User: An isoleucine on a loop of acetyl-coenzyme A synthetase marks this site, with several side chains of a 92-residue minibinder gathered around it.

The target is: MGRKDDVIKSSGYRIGPFEVESALLEHEAVLEAAITGVPDPIRGQIVKATIVLKAGYLPSDALKREIQNHVKRVTAPYKYPRLIDFTESLPKTASGKIRRAALR

The starting binder is: SKAAIEAYGENHPAEEVLPELIDIYAPRVESLEKVSDKKLLEEFKLFRSAFNRMVILADYYKRKGADPKVLKRFKKLHKRFKKLEKRYKKRQ

The two are predicted to dock like this:
């Protein structure tokens, strides 16, 4: 499977999901993260992050903004997740891989 | 589609959306103005699709009476984009 097939095309830029996921994992609150592209009528696609928080952190709009600002700062203003869902666990296959189709 | 873009514009104010899109696209226009024709041929088509969706949206906002200051910023960027598009078509 080539990197081209995983690319998110947003706002005329090509965004690698791994780069955004790596930036998310740098944030102290983030235990696990999965990045998907979802359709958007203006930008083509937008970046969606599905995040499992570490113990001691609670979902909030303030935390979403903090995580978004972190990614914007360490990557670029067009790469941050415009949608964030917090979840208790990421859906996984029998082999333990994240089922990204389930997150769209 | 044009209909989906206009529905987006109906639900999102011009003064929030257009400045953000301009801020994201302006550096891309500036970068593409500086690249070789070979690089422009490689990169422009994807960018053109994205930019043209903003053009449709801006036209919708103009028809709905959006603030001329916001539209003026868009028009300036659109002129620069058109020069890139002309350069791209020459090299195609």
């Amino acid at each position: 499977m080539g990197r081209k097939d995983d690319v998110i095309k947003s706002s005329g830029y090509r965004i690698g999901p791994f780069e955004v996921e790596s930036a998310l994992l740098e944030h102290e609150a983030v235990l696990e993260a999965a990045i998907t592209g979802v359709p958007d009528p203006i930008r083509g696609q937008i970046v969606k992050a599905t995040i499992v928080l570490k113990a001691g952190y609670l979902p909030s709009d303030a935390l979403k903004r903090e995580i978004q600002n972190h990614v914007k700062r360490v990557t670029a203003p067009y790469k941050y997740p415009r949608l964030i869902d917090f979840t208790e666990s990421l859906p996984k296959t029998a082999s333990g891989k994240i089922r990204r189709a389930a997150l769209r | 589609s044009k209909a989906a873009i206009e529905a987006y514009g109906e639900n999102h104010p011009a003064e929030e959306v257009l400045p953000e899109l301009i801020d994201i696209y302006a550096p891309r226009v500036e970068s593409l103005e500086k690249v070789s024709d070979k690089k422009l041929l490689e990169e422009f088509k994807l960018f053109r699709s994205a930019f043209n969706r903003m053009v449709i949206l801006a036209d919708y906002y103009k028809r709905k009476g959006a603030d001329p200051k916001v539209l003026k910023r868009f028009k300036k960027l659109h002129k620069r984009f058109k020069k890139l598009e002309k350069r791209y078509k020459k090299r195609q």

How do they meet?

Expert: All structures and outcomes here are computed, and none has been checked by experiment. That isoleucine, target Ile42, touches binder Ile5 and Tyr8 on helix 1, Leu21 on helix 2, and Arg53 and Leu57 on helix 3. Helices 2 and 3 also cover the target stretch from Lys9 to Arg14, while binder glutamates pair with target arginines.

User: Is the variant with Leu46→Phe and Phe47→Leu better, worse or the same as the starting binder?

Expert: Far worse, by prediction. On helix 3, Leu46 rests against target Lys9, Gly12 and Arg14, while Phe47 grazes Gly12. The variant has no reliable placement. A ring at position 46 may be too bulky, but the mutations cannot be judged separately. The starting design remains the baseline.

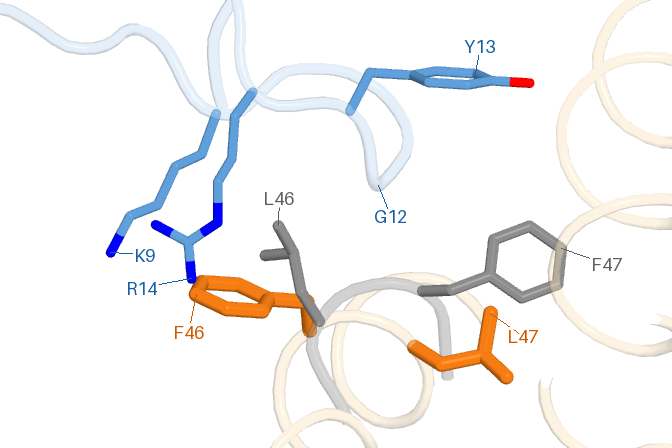
Binder Leu46→Phe and Phe47→Leu, with old side chains gray, new ones orange, and target Lys9, Gly12, Tyr13 and Arg14 blue. In every panel, a dashed line is a polar contact in that particular model; the description keeps to bonds found in a majority of the models.

User: Does Ala50→Ser leave binding unchanged?

Expert: Yes, predicted binding is about the same. Serine keeps this helix 3 position against target Ser11 and adds a hydrogen bond to the target's Gly12 backbone. That bond may only repay the cost of taking the hydroxyl out of water. Alanine stays.

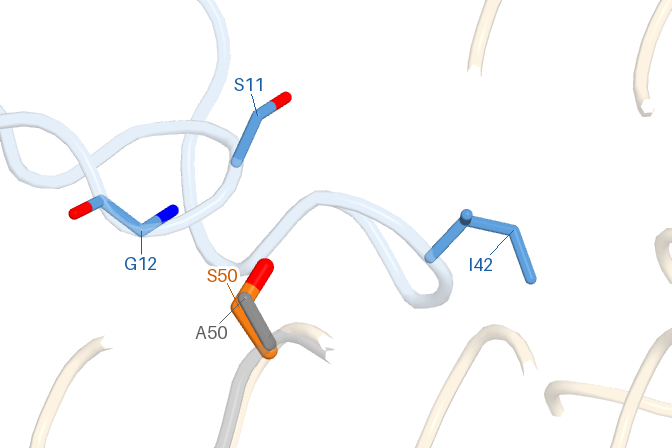
Binder Ala50→Ser near target Ser11, Gly12 and Ile42.

User: Describe the change in predicted affinity from Tyr25→Phe.

Expert: Predicted affinity rises. Either ring on helix 2 lies against target Ser11, so the hydroxyl seems dispensable and may be costly to bury. Elsewhere, binder Ala4 replaces Ile5 against target Ile42, binder Tyr8 moves its hydrogen bond from target Arg43 to Asp40, and binder Leu46 leaves target Arg14. Phe25 joins the baseline.

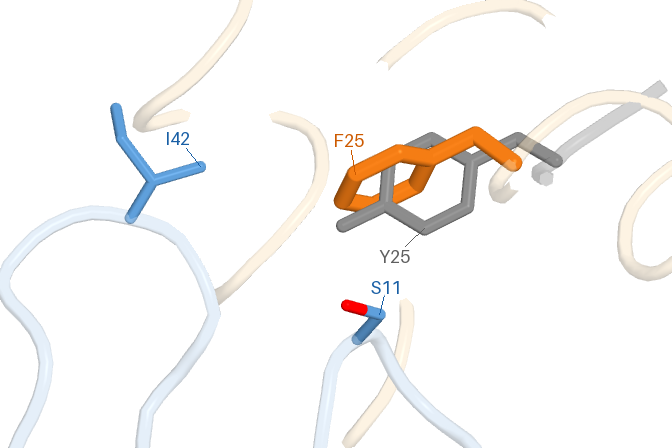
Binder Tyr25→Phe with target Ser11 and Ile42.

User: Would you expect Arg28→Gln with Arg80→Lys to destabilise the complex?

Expert: Yes, severe destabilisation is predicted. In the baseline, Arg28 on helix 2 hydrogen-bonds to the target's Gly12 backbone, lies along target Tyr13 and bonds to it through its own backbone. Binder Arg80, on helix 4, has no lasting target contact. The variant finds no dependable binding position, and although suspicion falls on Gln28, neither mutation is isolated. Both are dropped.

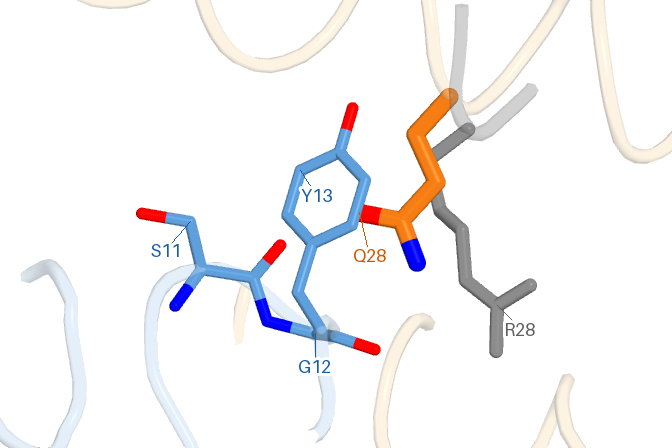
Binder Arg28→Gln beside target Ser11, Gly12 and Tyr13.

User: Explain what Ile24→Leu does to binding.

Expert: It greatly impairs predicted binding. Ile24 on helix 2 nestles against target Pro77 and Tyr78, and its backbone hydrogen-bonds to target Tyr13. With leucine, the binder cannot be placed with confidence. These side chains are the same size, which suggests that the position of the branch matters. Isoleucine stays.

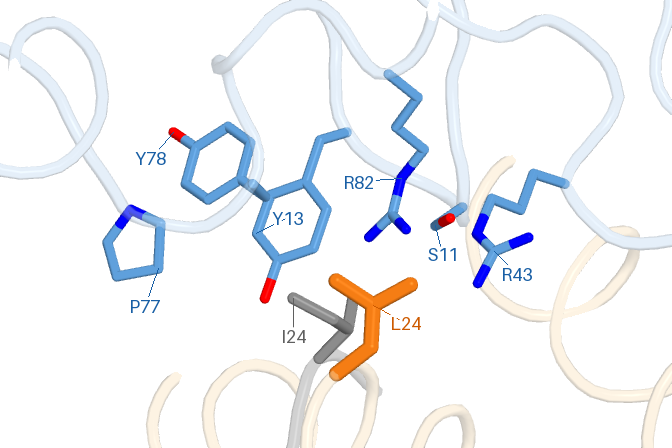
Binder Ile24→Leu among target Tyr13, Pro77 and Tyr78.

User: How does Ala7→Ser with Leu57→Asn compare with the baseline?

Expert: It is predicted to be far worse. Ala7 on helix 1 only brushes target Pro41, whereas Leu57 on helix 3 presses against target Ile42. No convincing complex emerges afterwards. A polar amide is plausibly a poor neighbour for isoleucine, though the serine could contribute too. Neither is kept.

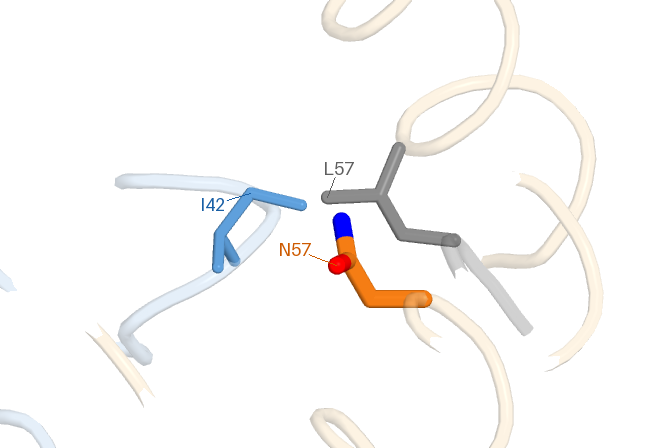
Binder Leu57→Asn beside target Ile42.

User: Does Phe25→Tyr with Arg28→Phe leave binding unchanged?

Expert: No, predicted binding drops sharply. These helix 2 positions normally meet target Ser11, Gly12 and Tyr13, but the variant has no trustworthy arrangement. Since the starting binder docks with Tyr25, Phe28 is the likelier cause, perhaps because a rigid ring cannot replace a flexible, charged chain. The baseline stands.

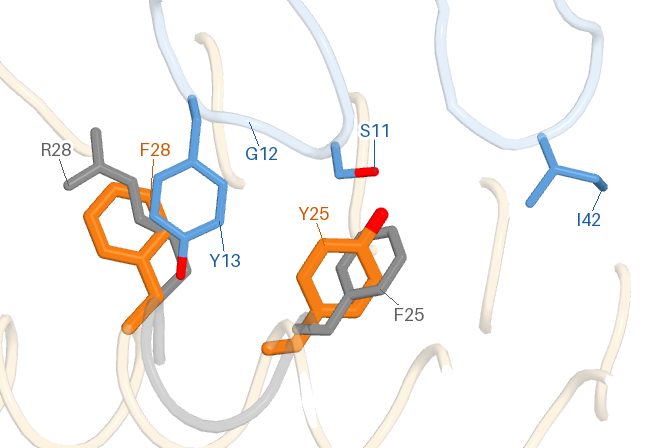
Binder Arg28→Phe and Phe25→Tyr with target Ser11, Gly12, Tyr13 and Ile42.

User: What happens to predicted affinity with Pro27→Ala?

Expert: It rises. Both residues merely skim target Tyr13, so direct contact does not explain it. Replacing proline may let helix 2 settle more favourably. Binder Glu20 gains a hydrogen bond to target Tyr80, and binder Leu21 reaches target Arg43. Binder Ile5 also takes target Ile42 back from Ala4, while binder Tyr8 leaves target Asp40. Ala27 is carried forward.

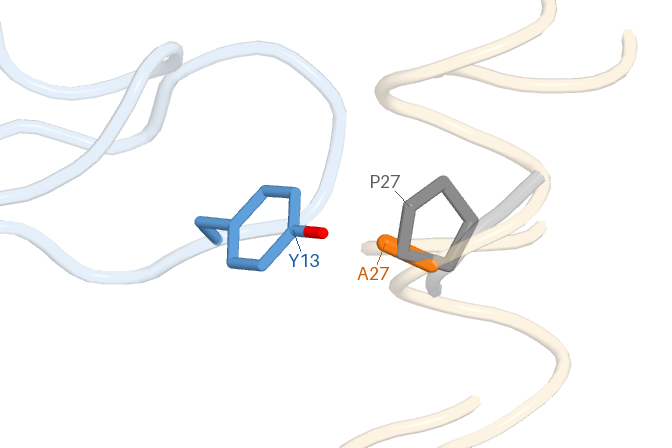
Binder Pro27→Ala near target Tyr13.

User: Would Arg28→Lys destabilise the complex?

Expert: No, modelled stability stays about the same. Lysine loses the hydrogen bond to target Gly12 but keeps both the packing and the backbone bond with target Tyr13. A long, positively charged chain seems sufficient here. The baseline keeps arginine.

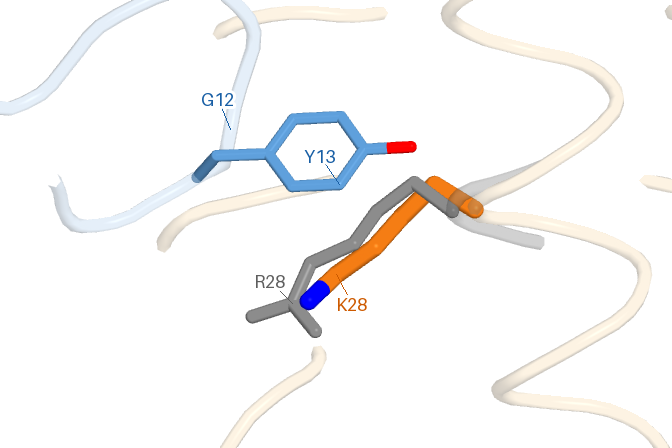
Binder Arg28→Lys with target Gly12 and Tyr13.

User: What does Leu40→Phe do to binding?

Expert: It leaves predicted binding essentially unchanged. Neither side chain at this helix 3 position steadily touches the target, which probably explains why the larger ring is tolerated. It is not adopted.

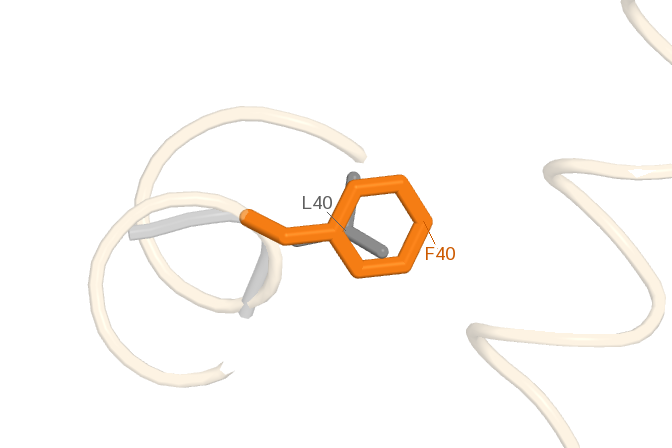
Binder Leu40→Phe, with no target residue close enough to draw.

User: Is Arg28→Lys with Arg91→Ala better, worse or the same as the baseline?

Expert: About the same, in the predictions. Lys28 again holds target Tyr13 and gives up the bond to Gly12. Binder position 91, on helix 4, has no persistent target contact as either residue, so its charge appears unimportant. The baseline is unchanged.

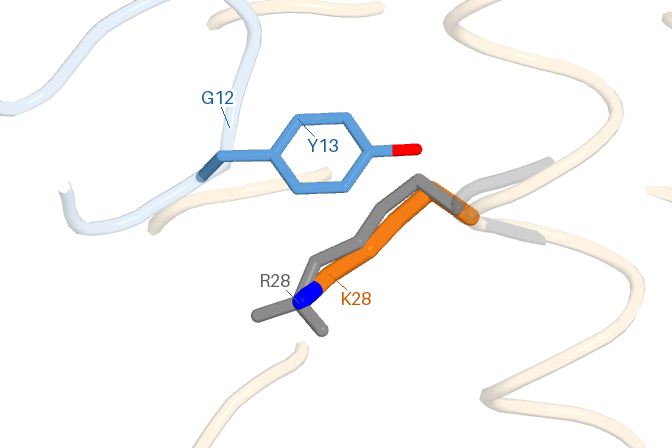
Binder Arg28→Lys beside target Gly12 and Tyr13.

User: Does Glu20→Arg leave binding unchanged?

Expert: No, computed binding falls steeply. Glu20 on helix 2 forms salt bridges with target Arg43 and Arg82 and a hydrogen bond with target Tyr80. Arginine sustains none of these, and its positive charge is probably repelled by that patch. Glutamate stays.

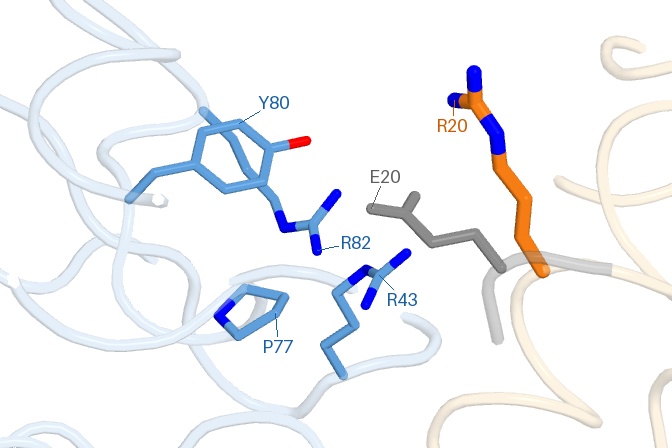
Binder Glu20→Arg with target Arg43, Tyr80 and Arg82.

User: Describe how predicted affinity responds to Ile24→Ala.

Expert: It falls a long way. In this baseline, Ile24 sits against target Tyr13 and Tyr78, with its backbone bonded to Tyr13. Alanine only grazes target Arg43, and binder Glu20 loses its bond to target Tyr80. A methyl group seems too small to fill the space, so the mutation is discarded.

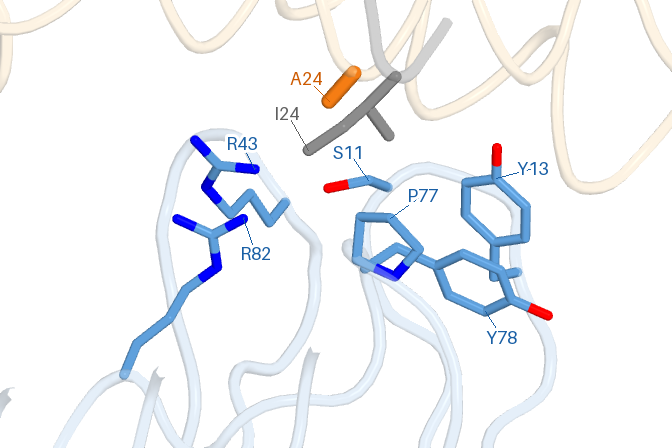
Binder Ile24→Ala among target Tyr13, Arg43 and Tyr78.

User: Would you expect Arg28→Lys with Met54→Leu to destabilise the complex?

Expert: No, the complex is predicted to be stabilised. Lys28 retains target Tyr13 without the Gly12 bond, and position 54 on helix 3 has no steady hold on the target before or after. Because Lys28 alone is neutral, the gain points to Leu54, at least alongside lysine. Contacts do not explain it, though better packing within the binder might. Both mutations enter the baseline.

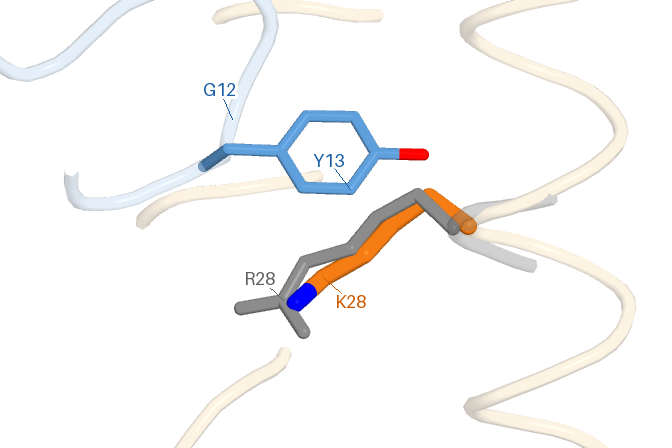
Binder Arg28→Lys near target Gly12 and Tyr13.

User: Explain what Glu20→Leu with Leu46→Ile does to binding.

Expert: The pair severely impairs modelled binding, leaving no reliable placement. Leucine cannot reproduce Glu20's polar bonds to target Arg43, Tyr80 and Arg82, and isoleucine may fit less well than Leu46 against target Lys9, Gly12 and Arg14. Either could be responsible, and neither is kept.

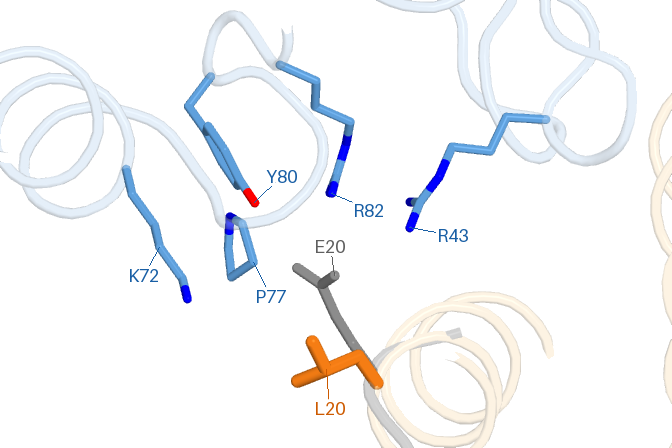
Binder Glu20→Leu, laid onto the earlier design's pose, with target Arg43, Tyr80 and Arg82.

User: Is Leu21→Gly better, worse or the same?

Expert: Worse, by prediction. Leu21 on helix 2 leans on target Ile42 and Arg43, while glycine holds neither and may loosen the helix. Binder Glu20 also loses its salt bridge to target Arg43. New contacts from binder Tyr8, Glu20 and Arg53 to target Arg43, Tyr80 and Ile42, respectively, apparently fail to compensate. Leucine stays.

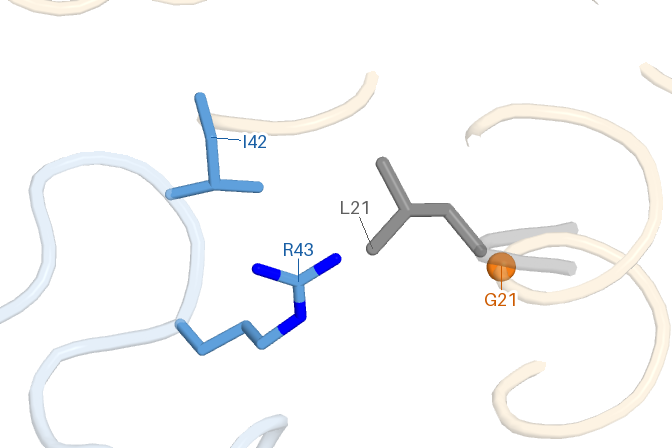
Binder Leu21→Gly beside target Ile42 and Arg43.

User: On the present baseline, does Ile24→Ala leave binding unchanged?

Expert: No, predicted binding again drops greatly. The packing against target Tyr13 and Tyr78 and the backbone hydrogen bond give way to a faint touch on Tyr13. Together with the leucine result, this suggests that both size and shape matter here. Isoleucine is retained.

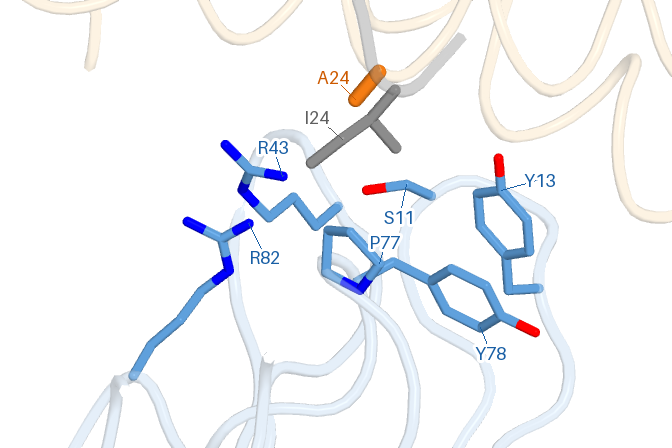
Binder Ile24→Ala with target Tyr13, Pro77 and Tyr78.

User: Which design comes out best overall?

Expert: The one carrying Tyr25→Phe, Pro27→Ala, Arg28→Lys and Met54→Leu. It is predicted to be far better than the start, with a confidently modelled interface.

Its sequence is: SKAAIEAYGENHPAEEVLPELIDIFAAKVESLEKVSDKKLLEEFKLFRSAFNRLVILADYYKRKGADPKVLKRFKKLHKRFKKLEKRYKKRQ

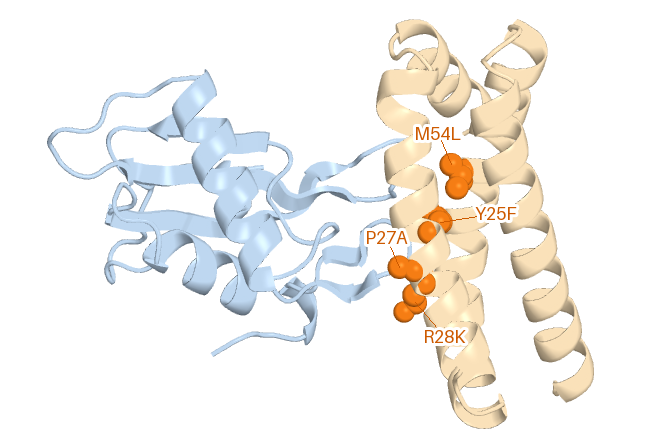
The whole final complex, with the target pale blue, the binder pale orange and side chains that differ from the start as orange spheres.

User: What does this target want from a binder?

Expert: The predictions favour an interface built around helix 2. They call for an acidic residue at binder position 20 facing target Arg43 and Arg82, a hydrophobic side chain at 21 against target Ile42, and isoleucine at 24 against target Tyr13 and Tyr78. They prefer phenylalanine to tyrosine at 25 and alanine to proline at 27, and accept arginine or lysine at 28.

On helix 3, they favour leucine at 54 and keeping Leu46 and Leu57, though the evidence for those last two comes from paired mutations. Binder Ile5, Tyr8 and Arg53 around target Ile42, and binder Glu43 opposite target Arg14, also form part of the modelled interface, but no variant probes them.

The predictions argue against a positive charge at binder position 20, glycine at 21, a smaller or differently branched side chain at 24, and probably an aromatic ring at 28.